Side-chain changes in a minibinder for a bacterial Fido domain protein

Target, a bacterial Fido domain-containing protein: MKIVTLRQILILHELEIKNRGGSSGIRDAGMLKSAVGRPFATFAGEDLYPDVYSKAAALVQSIVKNYPFVDGNKRTAFASAVIFLKLNGYLLEVSQRAVVGFMLRVTNINLSVDEISSWIRKHSKKLEARSW

Starting minibinder, 92 residues: MTLKEYVEELGRFDAREILALSDEEMDEFLSRVGEKLKEIAVAEGKVTEGATVTHKYYREELMATITVADENVIPVFLIFEEDGNLVIFVLP

In silico complex, binder last:
């Protein structure tokens, strides 16, 4: 399974701030590294988040909860999930209104990984392999 | 041609051939892609002819960003995979 790297998430954040505003900067680099690693956490050799949707959900939740950036944590969290899914052959397609409403719920009512995963699965489709 | 169709066409490039470009050649490639994205976005009514086009290449991360912007912003990411896959998407 392909990963979104810490460096790629930093580039995503930089672009979100440049294009949509807010203060740049990392508030807590350790919390950022922790959030990026959480999707691949294991216990007794087994993944805590076994599928693509649960891994994307863990990434979203962890960036939001760990709050590693000064600004743009929600936007970066969602963008990171979009990229993670696309790298692994899934397309997350939602209206901007649905994204805003969902990310507010993630923040305000502390949605679980399972709840986030269900929402992501509902709005995603698997991309078919193509012959080149 | 639509923006979606152009992004799909770009996905057919071999990322390894693009990664082999010099810094100057990569800058030119990204500039050409950015200007084409602007042309299409203007035709679709998403930005004006006055929109700016910027890009940045992150060689160590195998990544590039392209932004077409006026009052609206169209941010595009390119990820160059070493297996030859070129992943392109427009951020929401």
């Amino acid at each position: 399974m392909k990963i979104v790297t810490l460096r790629q998430i930093l580039i995503l954040h930089e672009l979100e701030i440049k294009n949509r505003g807010g203060s740049s900067g990392i508030r807590d680099a350790g919390m950022l590294k922790s959030a990026v690693g959480r999707p691949f956490a294991t216990f007794a050799g087994e993944d805590l988040y076994p599928d693509v949707y649960s891994k994307a959900a863990a990434l979203v939740q962890s960036i939001v909860k760990n709050y590693p950036f000064v600004d743009g944590n929600k936007r970066t969290a969602f963008a990171s999930a979009v990229i993670f899914l696309k790298l692994n052959g899934y397309l997350l397609e939602v209206s901007q209104r649905a994204v805003v409403g969902f990310m507010l719920r993630v923040t305000n009512i502390n949605l679980s990984v399972d709840e986030i995963s269900s929402w992501i699965r509902k709005h995603s489709k698997k991309l078919e392999a193509r012959s080149w | 041609m639509t923006l979606k169709e152009y992004v799909e066409e770009l996905g057919r490039f071999d990322a390894r051939e693009i990664l082999a470009l010099s810094d100057e050649e990569m800058d030119e490639f990204l500039s050409r892609v950015g200007e084409k994205l602007k042309e299409i976005a203007v035709a679709e009514g998403k930005v004006t002819e006055g929109a700016t086009v910027t890009h940045k290449y992150y060689r160590e991360e195998l990544m590039a960003t392209i932004t077409v912007a006026d009052e609206n912003v169209i941010p595009v990411f390119l990820i160059f995979e070493e297996d030859g896959n070129l992943v392109i998407f427009v951020l929401p």

The site lay mainly on target helices. Nonpolar I11, L12, L15, I83 and L87 were bordered by charged K2, R7, E14 and K86, and the binder faced them with four strands and their loops. All structures and binding outcomes here were computed rather than measured.

The first design combined G11E in helix 1 with I88V in strand 4. G11 had only grazed target W132, and I88 had made a backbone hydrogen bond to target K86. The variant was predicted to bind better than the start and became the working design. E11 formed a salt bridge with target K86 and a backbone hydrogen bond to target R130. V88 kept its bond, and binder F89 gained contact with target L87. The new charge pair was a plausible cause, though neither change was tested alone.

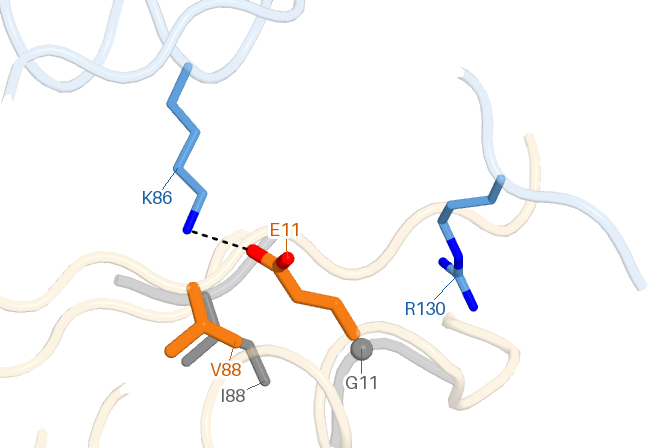
G11E and I88V, with old side chains in gray, new ones in orange, and target K86 and R130 in blue. Only one of the repeated predictions is pictured each time, with dashes for its possible hydrogen bonds; some don't hold up in repeat predictions, and the text doesn't count them.

E61H and P92N altered two loop residues. E61 had rested against target R7 and I11, and P92 had made a backbone hydrogen bond to target R20. Against the working design, predicted binding was judged worse. H61 kept the packing, but N92 hardly reached R20. Losing that bond, or the negative charge beside R7, may have been responsible.

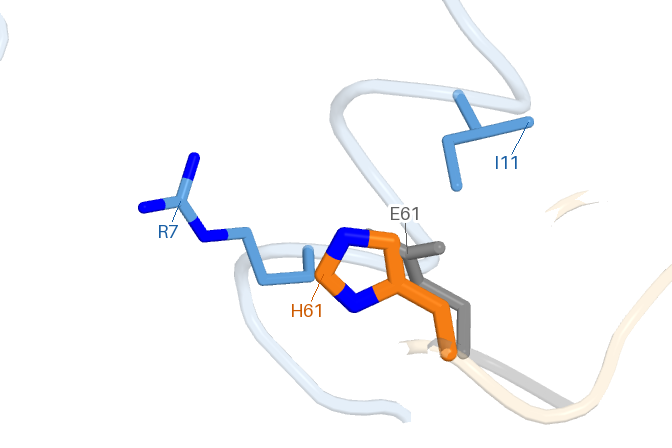
E61H beside target R7 and I11.

V73P replaced a strand 3 valine that touched target N19. This binder was a comparable hit in prediction, and the working design kept valine. Proline retained the contact and added a backbone hydrogen bond to target R20, apparently without net benefit.

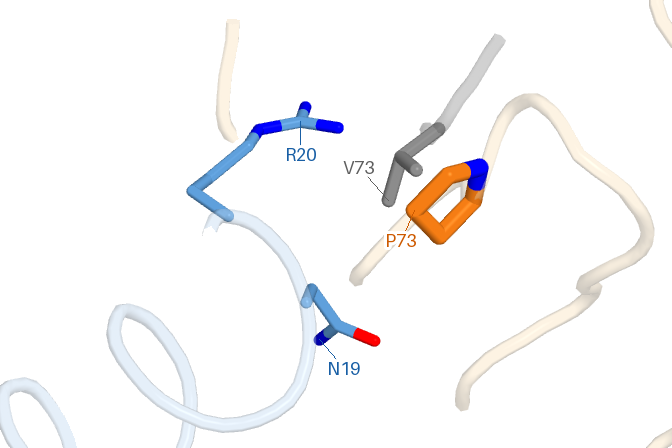
V73P with target N19 and R20.

E11D shortened the helix 1 residue bonded to target K86 and R130, while F89L removed a strand 4 ring lying against target I83, K86 and L87. Modelled binding held steady, and neither change was adopted. D11 preserved both bonds. L89 touched target V82, I83 and K86, while binder V87 lost target L87. Both positions seemed to tolerate a smaller residue of similar character.

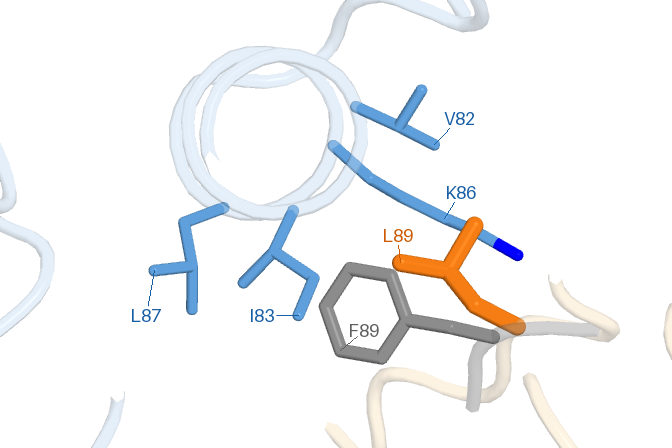
F89L among target V82, I83, K86 and L87.

E11V removed the acid paired with target K86, and N85Y replaced a strand 4 residue that skimmed target K2 and R130. Relative to the working design, predicted binding deteriorated. Neither new residue held a lasting target contact. Valine cannot form a salt bridge, and the bond from position 11 to R130 also vanished, suggesting that an acid was useful there.

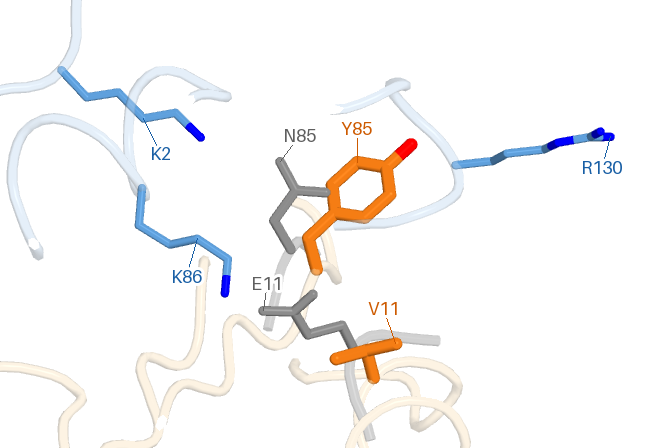
E11V and N85Y with target K2, K86 and R130.

R12W in helix 1 came with Y58L in strand 1. R12 had made a backbone hydrogen bond to target R130; Y58 had lain against target I11 and hydrogen-bonded to target E14. The variant was expected to bind far worse. W12 traded its bond for packing against target R130 and W132. L58 still touched I11 but had no hydroxyl to offer E14. Either lost bond could have contributed.

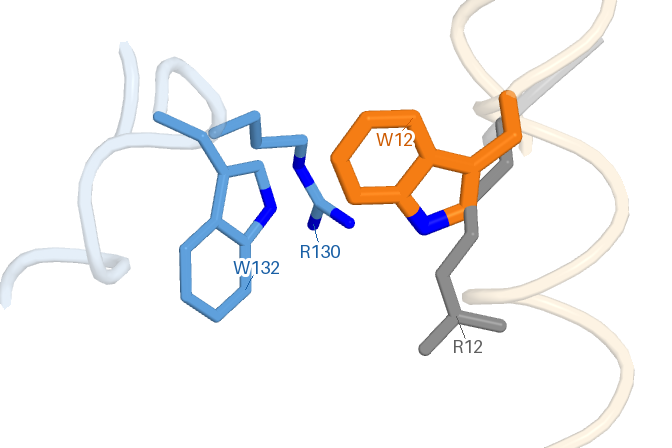
R12W beside target R130 and W132.

P75F enlarged a strand 3 residue touching target L15, and D83Y replaced a loop acid in faint contact with target K2. Computed binding was judged worse than that of the working design. F75 spread across target L15, E16, N19 and R20, Y83 found no stable partner, and binder Y58 lost its bond to target E14. The bulky ring may have shifted the sheet enough to outweigh its added packing.

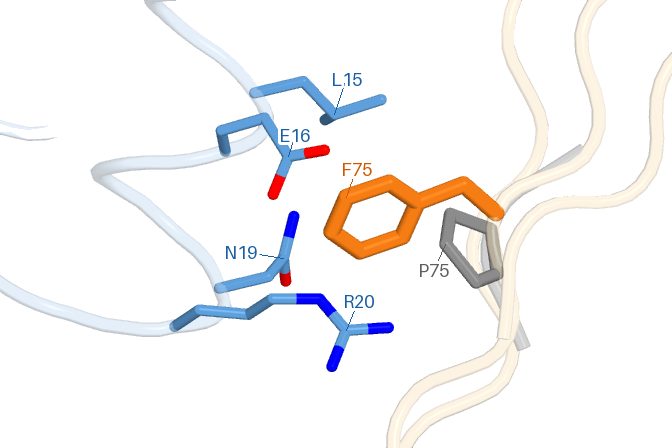
P75F with target L15, E16, N19 and R20.

K4R and Y58T were made together. K4, in helix 1, had formed a salt bridge with target E93 near the like charge of target K125, and Y58 had engaged target I11 and E14. The binder was a far weaker predicted hit. R4 reproduced the lysine's interactions, whereas T58 scarcely reached I11 and lost E14. This pointed toward position 58, where threonine's hydroxyl probably sat too close to the backbone to substitute for tyrosine's.

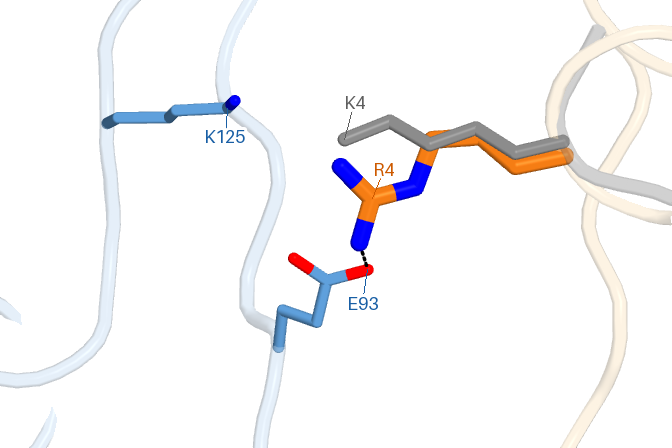
K4R with target E93 and K125.

I79V trimmed a strand 3 residue resting on target L87. Predicted binding stayed level, and isoleucine was retained. Valine still reached L87, so the extra carbon appeared dispensable.

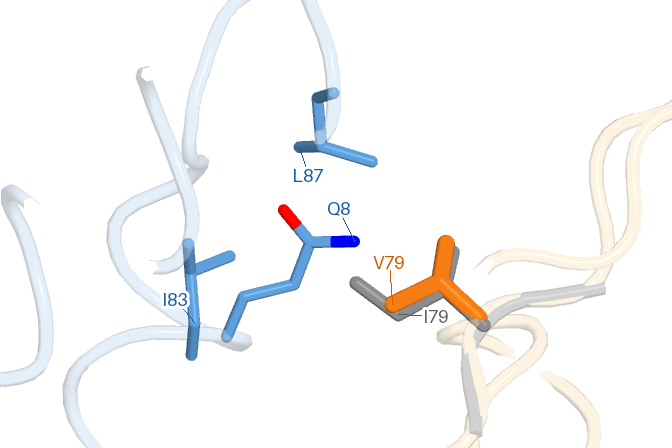
I79V near target Q8, I83 and L87.

V73R put a long, positive side chain where valine had met target N19. Modelled binding remained about the same, and the working design stood. R73 still touched N19, as binder P75 now did. Binder E61 gained a backbone hydrogen bond to target Q8, while binder F89 lost target L87. Having accepted both proline and arginine, position 73 looked permissive.

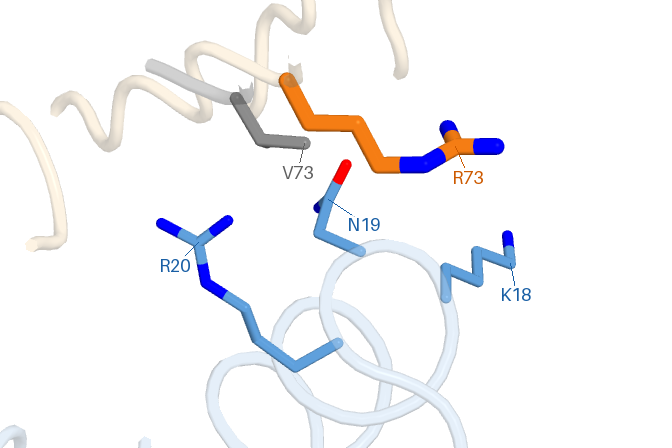
V73R with target K18, N19 and R20.

F13W enlarged a loop residue that brushed target R130, and V88E placed an acid at the strand 4 position with the backbone hydrogen bond to target K86. This variant was predicted to bind far worse. W13 had no persistent target contact, and E88 kept the bond. Binder F89 lost target L87, and binder K4 no longer sat near target K125. These small differences did not explain so large a drop.

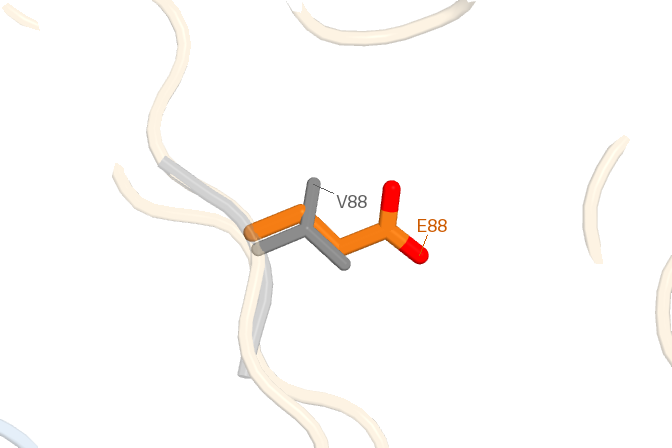
V88E, with no target residue close enough to be drawn.

V88E was then made alone, again at the position bonded to target K86. Its predicted binding was judged worse than the working design's. The backbone bond survived, but binder F89 again lost target L87. Glutamate favors strands less than valine does and may have unsettled strand 4. The milder decline suggested that F13W had added to the previous loss.

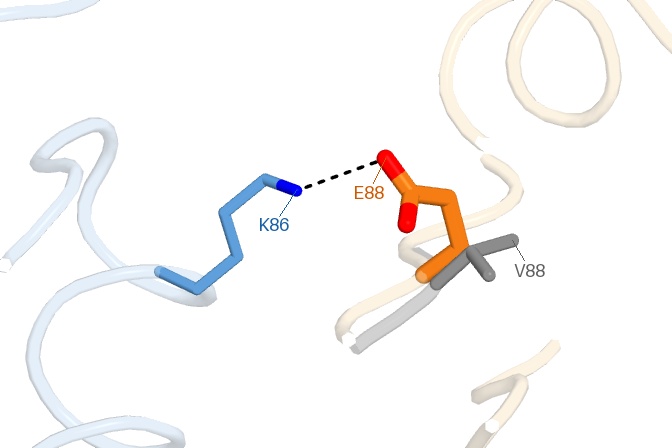
V88E beside target K86.

F89T put a small, branched residue in place of the strand 4 ring that touched target I83, K86 and L87. This binder was a stronger predicted hit and became the working design. T89 kept I83 and K86, and binder L91 now reached I83 too. Threonine suits strands, and its smaller size may have let the neighboring loop settle against the target helix.

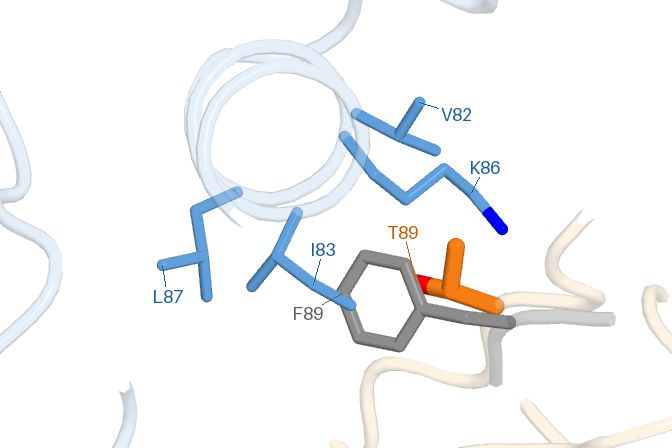
F89T among target V82, I83, K86 and L87.

Y58T was next paired with I79M. The tyrosine had contacted target I11 and E14, and the isoleucine target L87. Expected binding was lower. M79 extended across target Q8, I83 and L87, but T58 kept only I11, and binder F77 lost its own contact with I11. The broader methionine packing seemingly could not make up for the missing bond to E14.

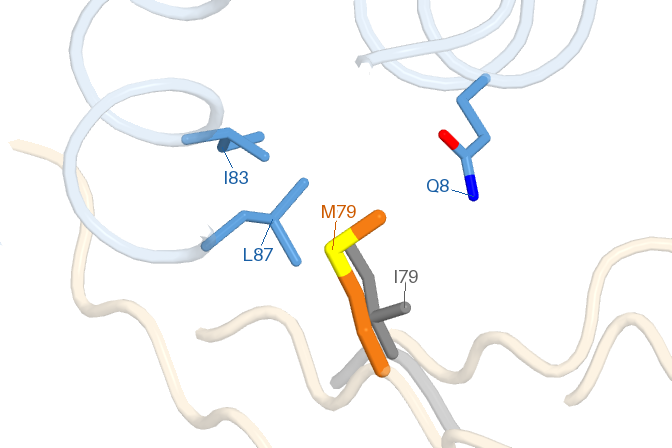
I79M with target Q8, I83 and L87.

F77V shrank a strand 3 residue that had covered target I11, L12, L15 and I83. Predicted binding improved, and the change joined the working design. V77 touched only I83, but binder M63 gained target L12, and binder E61 made a backbone hydrogen bond to target Q8. Binder P92 switched its backbone bond from target R20 to R75. The ring may have been propping the surfaces apart, so that removing it let other residues fit better.

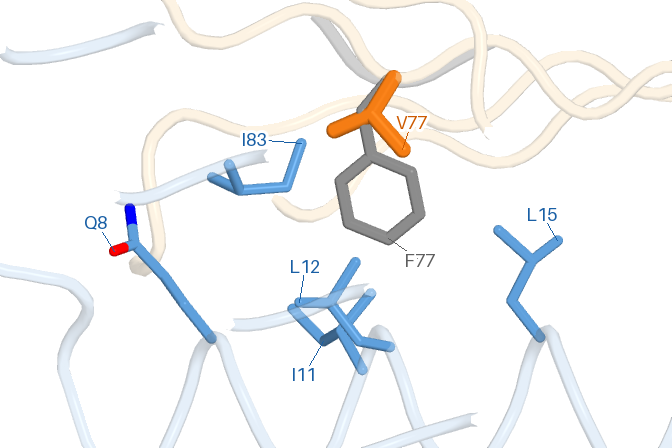
F77V with target Q8, I11, L12, L15 and I83.

V73S and E81W both lay in strand 3. V73 had touched target N19, and E81 had packed against target K2 and formed a salt bridge with it. The variant was predicted to bind worse and was set aside. S73 only grazed target N19 and R20, while W81 lay against target K2 and L87 without a charge pair. Given the earlier tolerance at position 73, the lost salt bridge seemed the likelier cause, though serine also gave up packing.

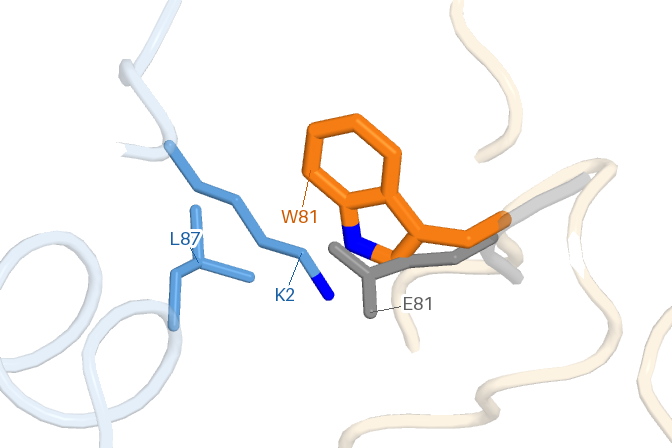
E81W beside target K2 and L87.

The best design overall carried G11E, F77V, I88V and F89T. It had a confidently modelled interface and was predicted to bind far better than the start.

Final sequence: MTLKEYVEELERFDAREILALSDEEMDEFLSRVGEKLKEIAVAEGKVTEGATVTHKYYREELMATITVADENVIPVVLIFEEDGNLVVTVLP

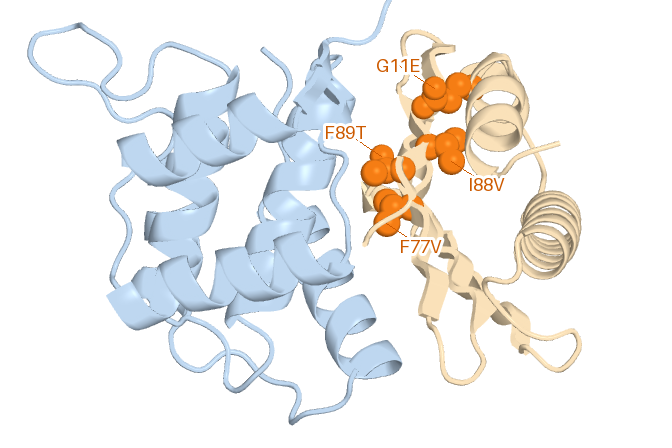
The whole final complex, with the target in pale blue, the binder in pale orange, and side chains that differ from the start as orange spheres.

Taken together, the predictions favored a closely fitting, mostly nonpolar binder face. M63, T65, P75, V77, I79, V87, T89 and L91 covered the target patch around I11, L12, L15, I83 and L87. At binder positions 77 and 89, small beta-branched residues did better than phenylalanine, each in a change tested alone. Position 79 accepted valine or isoleucine, and position 73 tolerated varied residues that still reached target N19.

Around that patch, the predictions favored complementary polar groups: an acid at binder position 11 for target K86, binder E81 for target K2, binder E60 and E61 for target R7, and binder K56 for target E14. They also favored tyrosine at binder position 58, long enough to pack against target I11 and bond to E14. Support for these came from contacts and paired changes. The choices to avoid were glutamate at position 88 and, less certainly, shorter residues at 58 or large aromatics that gained packing at the expense of a hydrogen bond or salt bridge.